The target is a PqqD family protein from Sphingomonas sp.

Target sequence: MPLLGRPGTTREGRNRMLALSSRVVRAHEPLSTEVHGETIMMDSQLGRYVNLDGVATAIWRELAEPIDVATLCDRLQARYAGDSETIRRDVLAFAAQLIENGLVRELD

Starting nanobody, numbered sequentially rather than by an antibody scheme: QVQLVESGGGLVQPRGSLRLSCAASGFLFFATSMSWYRQAPGKEREMVSTIGALGGITNYSDSVKGRFTISRDNAKNTVYLHMNSLKPEDTAVYYCNANLLGLNPWGQGTQVTVSS

All structures and binding outcomes here were predicted by computer, and none was measured in an experiment.

## Step 1: N99K

The binder's Asn99, in CDR3, formed a hydrogen bond with the target's Glu38. The N99K variant was predicted to bind about as tightly as the starting design, which remained the running best. Lysine lay against Glu38 and formed a salt bridge, but the cost of taking water away from both charges may have cancelled their attraction.

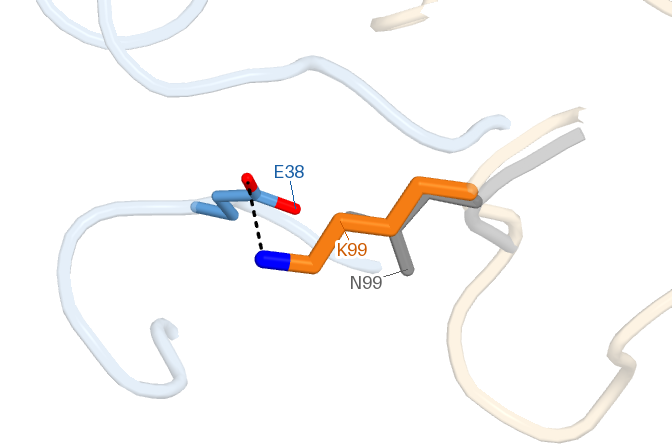
N99K beside the target's Glu38, with the old side chain in gray, the new one in orange and target residues in blue. The close-ups each come from a single predicted structure, whose polar contacts are dashed; the discussion ignores those that don't recur across predictions.

## Step 2: T32S

In CDR1, Thr32 only grazed the target's Asn51 and Asp53. T32S left the nanobody a stronger predicted binder and became the running best. Serine hydrogen-bonded to the backbone of Asn51, and the binder's Leu101 gained contact with the target's Val35. Closer engagement of Asn51 may have contributed to the improvement.

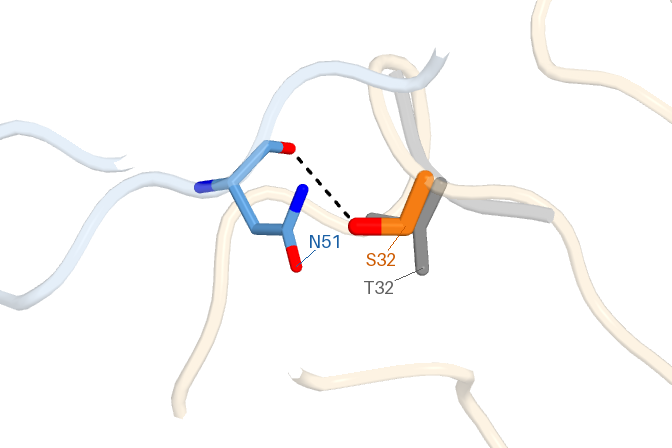
T32S beside the target's Asn51.

## Step 3: F30L

Phe30, also in CDR1, rested against the target's Phe94, Gln97 and Leu98, all helix residues. After F30L, the predicted affinity was far lower. The variant could not be placed reliably on the target, so its contacts were unknown. Leucine is hydrophobic too, but it probably could not replace the broad, flat ring.

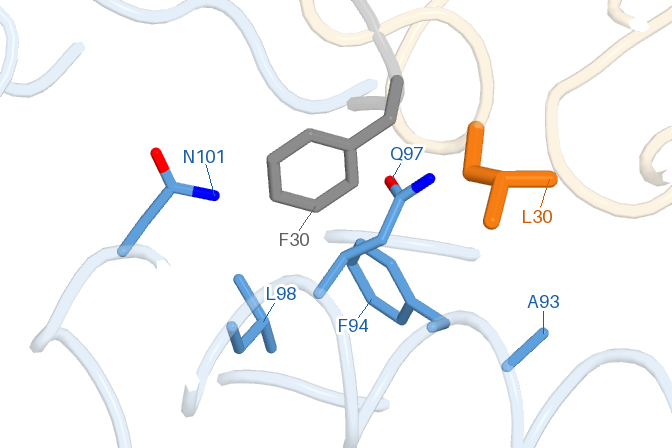
F30L with the target's Phe94, Gln97 and Leu98.

## Step 4: F30A

F30A cut the same side chain back to a methyl group, removing the ring that met the target's helix. This variant was predicted to bind far less tightly than the running best. Alanine still touched the target's Phe94, and its backbone hydrogen-bonded to Gln97, but it did not reach Leu98. The binder's Leu101 also lost the target's Val35. Too little hydrophobic surface was probably being buried.

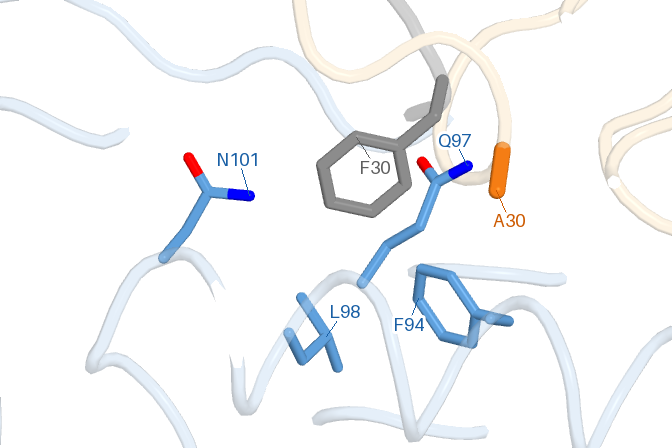
F30A with the target's Phe94, Gln97, Leu98 and Asn101.

## Step 5: A31E

Ala31 in CDR1 touched the target's Phe94 and shared a backbone-to-backbone hydrogen bond with its Asp53. A31E left the nanobody a much weaker binder in the prediction, with no dependable binding arrangement. A longer, negatively charged side chain likely fitted poorly so close to an aromatic ring and another acid.

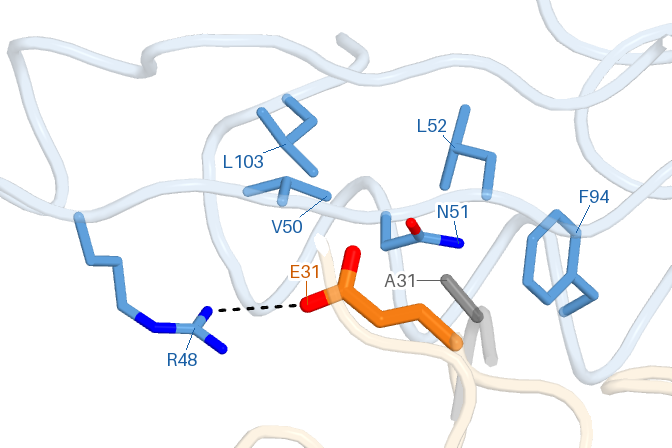
A31E with target residues including Val50, Leu52 and Phe94.

## Step 6: F30Y

F30Y added a hydroxyl to the binder ring that lay on the target's Phe94, Gln97 and Leu98. After this mutation, the computed affinity fell sharply. Tyrosine kept the first two contacts and hydrogen-bonded to the target's Asn101 and Gln97 backbone, but it lost Leu98. The binder's Leu54 also came away from Phe94. Making room for the hydroxyl may have disturbed packing worth more than the new bonds.

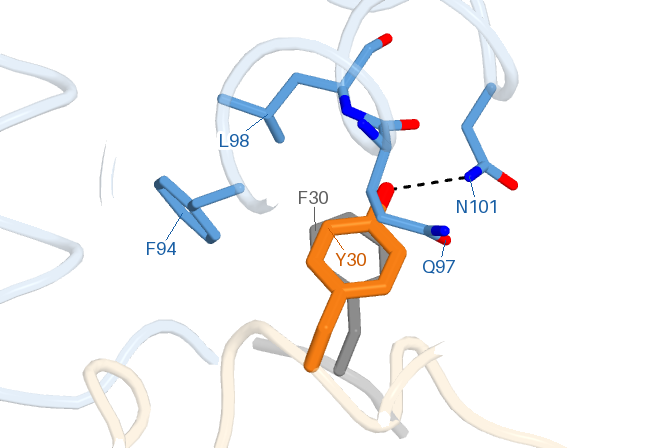
F30Y with the target's Phe94, Gln97, Leu98 and Asn101.

## Step 7: L54R

Leu54 in CDR2 sat among the target's Val55, Ile59, Asp90 and Phe94. The L54R variant was predicted to bind far more weakly than the running best, and no trustworthy complex emerged. Although Asp90 offered an opposite charge, the other neighbors were hydrophobic, so burying arginine there was probably costly.

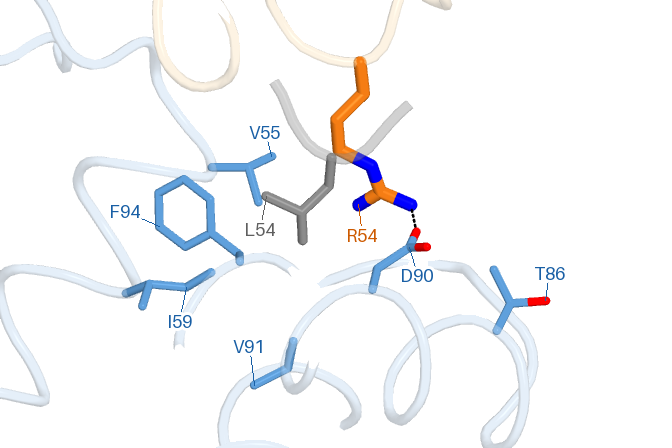
L54R with target residues including Val55, Ile59, Asp90 and Phe94.

## Step 8: L54K

L54K replaced the same leucine, in its largely nonpolar pocket, with lysine, whose charged tip is smaller than arginine's. It left the nanobody a far weaker predicted binder, again without a reliable placement. Together, the two mutations suggested that one nearby acid was not enough to make this pocket suit a positive charge.

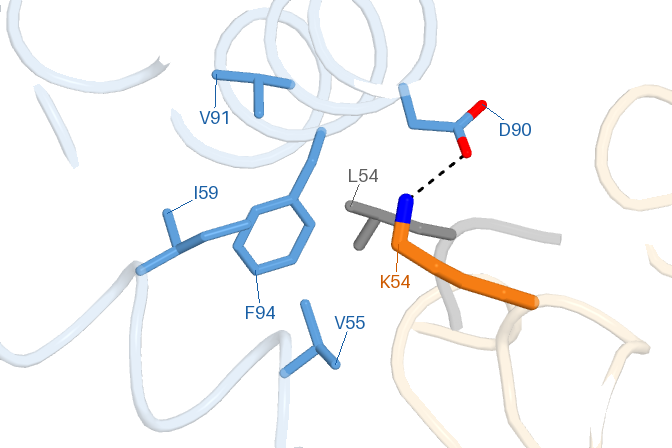
L54K with the target's Val55, Ile59, Asp90, Val91 and Phe94.

## Step 9: F30G

F30G removed the entire binder side chain that touched the target's Phe94, Gln97 and Leu98. Afterward, the expected affinity was much lower, and the binding geometry was uncertain. Glycine offered no side chain to cover the helix, and it may also have loosened CDR1.

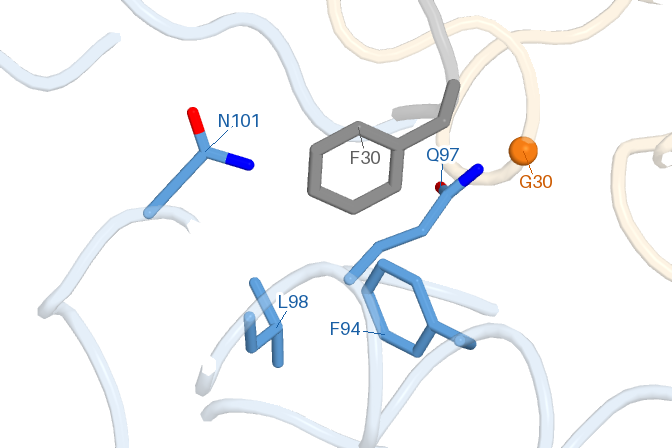
F30G with the target's Phe94, Gln97, Leu98 and Asn101.

## Step 10: S32V

S32V removed the hydroxyl from the binder's Ser32, which had hydrogen-bonded to the backbone of the target's Asn51. The variant was predicted to bind more tightly than the running best and took its place. Valine packed against Asn51, and the binder's Ser33 regained a hydrogen bond to the target's Asp53 seen in the starting design. The binder's Leu101 lost the target's Val35.

Neither contact gained in step 2 was therefore essential. Serine and valine both engaged Asn51 more than threonine had, which may have mattered, but the contacts did not explain why valine did best.

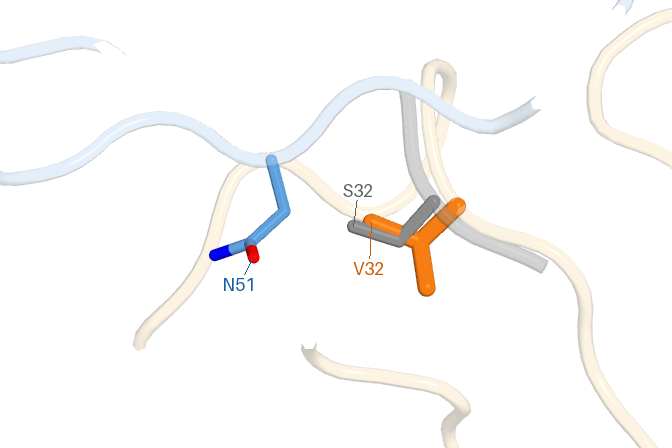
S32V beside the target's Asn51.

## Step 11: L54Y

L54Y put an aromatic ring where the binder's leucine met the target's Val55, Ile59, Asp90 and Phe94. It left a much weaker predicted binder that could not be positioned with confidence. Tyrosine is uncharged, so the pocket probably objected to extra length or a polar tip, features shared by all three replacements.

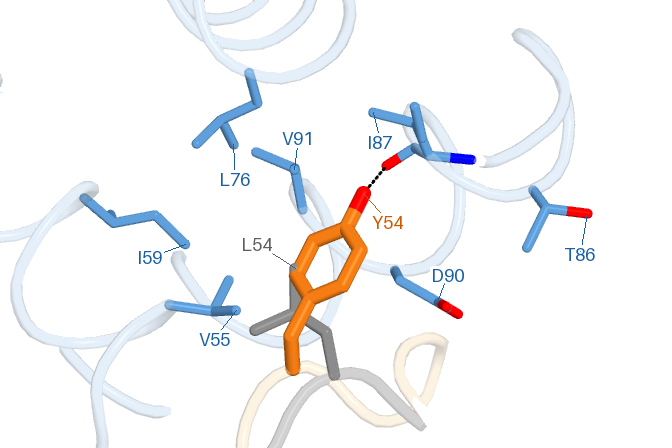
L54Y with target residues including Val55, Ile59, Ile87 and Asp90.

## Step 12: I57K

Ile57 in CDR2 leaned on the target's Val55. After I57K, the predicted affinity was about the same, and the mutation was not kept. Lysine made no lasting contact with the target, which suggested that this particular hydrophobic contact had contributed little.

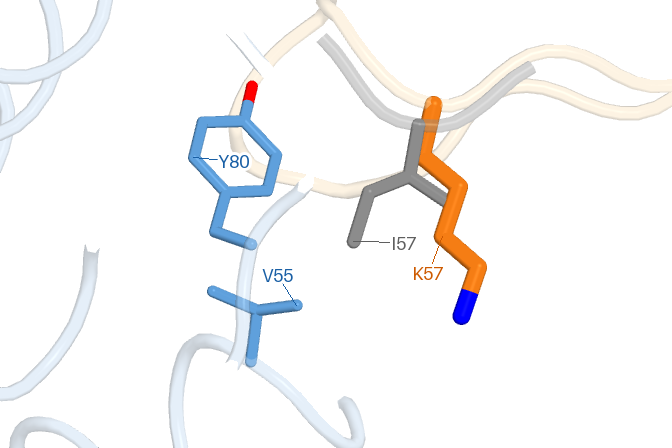
I57K with the target's Val55 and Tyr80.

## Step 13: L100N

Leu100 in CDR3 lay against the target's Asn51. The L100N variant was predicted to bind less tightly than the running best. Asparagine still touched Asn51, and the binder's Phe30 even gained contact with the target's Asn101, so the contacts did not explain the decline.

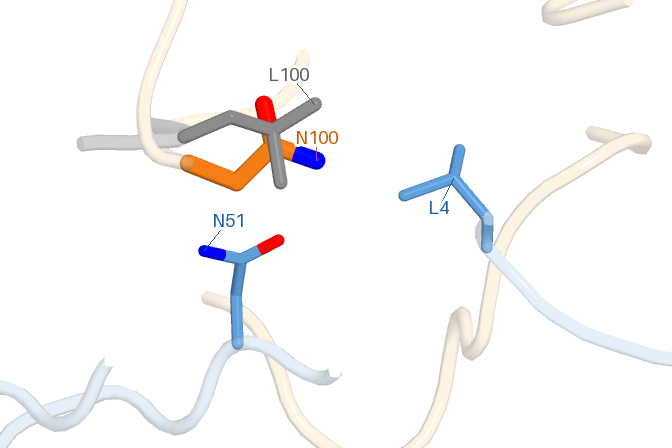
L100N with the target's Leu4 and Asn51.

## Step 14: F30T

F30T put a small, branched, polar residue in place of the binder ring covering the target's Phe94, Gln97 and Leu98. It left the nanobody a far weaker binder by prediction. Threonine reached Phe94 and Gln97, and the backbone of the binder's Gly55 gained a hydrogen bond to the target's Asp90. Like alanine and tyrosine, however, threonine missed Leu98, pointing to that contact as a likely part of phenylalanine's advantage.

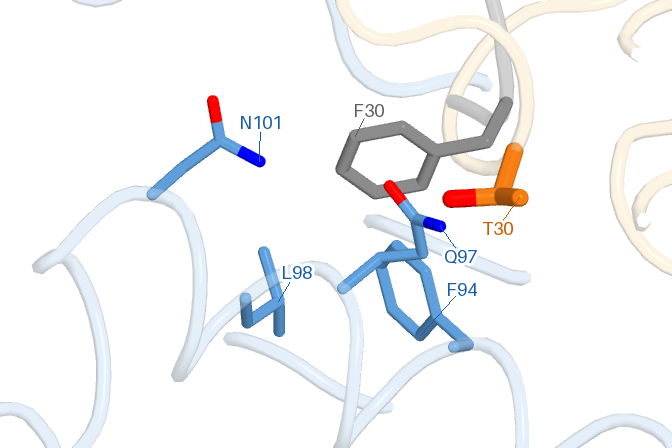
F30T with the target's Phe94, Gln97, Leu98 and Asn101.

## Step 15: G56A

Gly56 in CDR2 only brushed the target's Asp90. After G56A, the computed affinity was essentially unchanged, so glycine stayed. Alanine touched the target's Thr86, and the binder's backbone at positions 55 and 56 hydrogen-bonded to Asp90. These additions may have been too exposed to water to count for much.

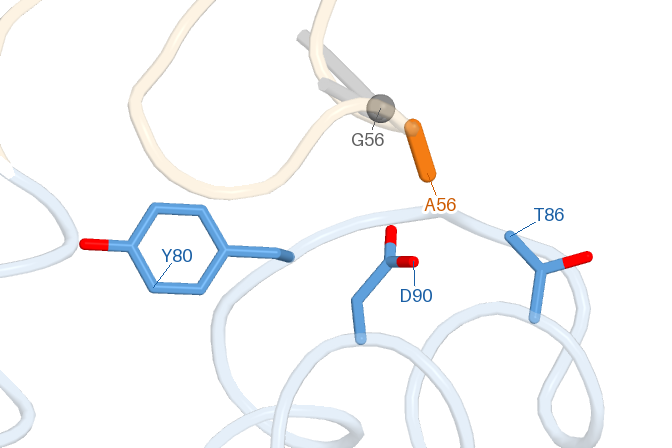
G56A with the target's Tyr80, Thr86 and Asp90.

## Step 16: L101K

Leu101 in CDR3 touched the target's Glu38 and Ile40, and its backbone hydrogen-bonded to the target's Asn51. The L101K variant was predicted to bind less tightly than the running best. Lysine kept those contacts, packed against Asn51 and added a salt bridge to Glu38. As in step 1, that pairing brought no net benefit, and a branched, nonpolar side chain may have suited Ile40 better.

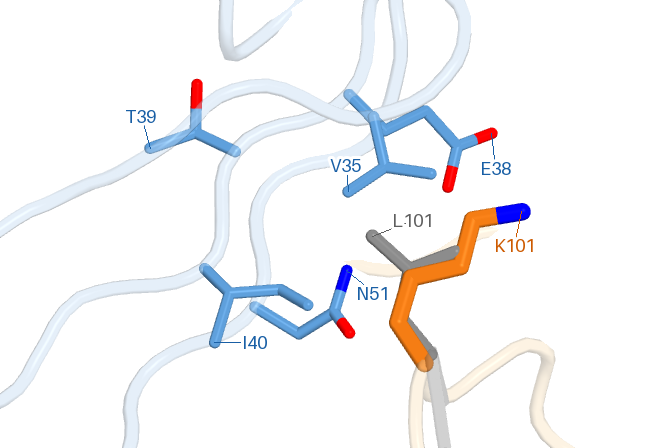
L101K with target residues including Glu38, Ile40 and Asn51.

## Step 17: G55L

Gly55 in CDR2 had no consistent contact with the target. G55L left the nanobody a far stronger predicted binder and became the running best. Leucine settled against the target's Val55, Tyr80 and Ile87, while its backbone hydrogen-bonded to Asp90. The binder's Leu101 also gained the target's Val35 and Thr39. The likely reason for the gain was that the new side chain covered a hydrophobic patch while its neighbor Leu54 stayed in place.

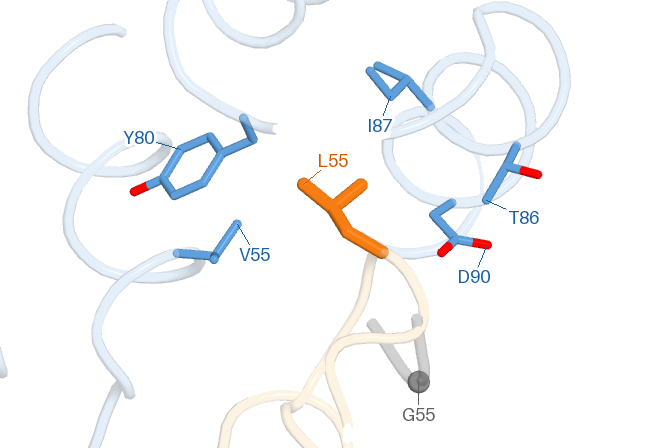
G55L, with the old binder overlaid on the new pose, beside target residues including Val55, Tyr80, Ile87 and Asp90.

## The final design

The design from step 17 was the best overall. It carried T32V, reached by way of serine, and G55L, and it was predicted to bind far more tightly than the starting nanobody, with a confidently modelled interface.

Final sequence: QVQLVESGGGLVQPRGSLRLSCAASGFLFFAVSMSWYRQAPGKEREMVSTIGALLGITNYSDSVKGRFTISRDNAKNTVYLHMNSLKPEDTAVYYCNANLLGLNPWGQGTQVTVSS

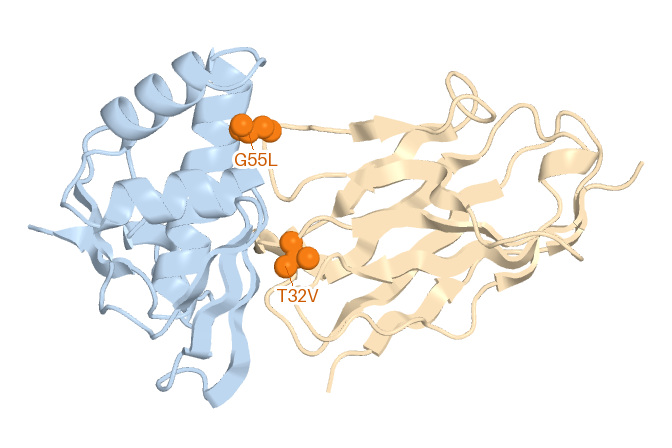
The final complex, with the target in pale blue, the binder in pale orange and the side chains that differ from the start as orange spheres.

## What this target wants from a binder

The predictions favored closely fitted hydrophobic side chains on the target's helices. Binder position 30 did best as phenylalanine, against the target's Phe94, Gln97 and Leu98. Position 54 did best as leucine, among the target's Val55, Ile59 and Phe94, and another leucine at 55 extended the coverage to the target's Tyr80 and Ile87.

Around this core, they favored a small alanine at binder position 31, valine at 32 and leucines at 100 and 101. The favored design also held the target's Asp53 through hydrogen bonds from the binder's Ser33 and the backbones of Ala31 and Ala53. Binder positions 56, 57 and 99 each tolerated the one mutation tried.

The predictions argued against shrinking or hydroxylating the binder's Phe30, putting long, polar-tipped residues at 54, and introducing glutamate at 31, asparagine at 100 or lysine at 101. Extra hydrogen bonds and salt bridges did not make up for replacing a well-fitted nonpolar side chain.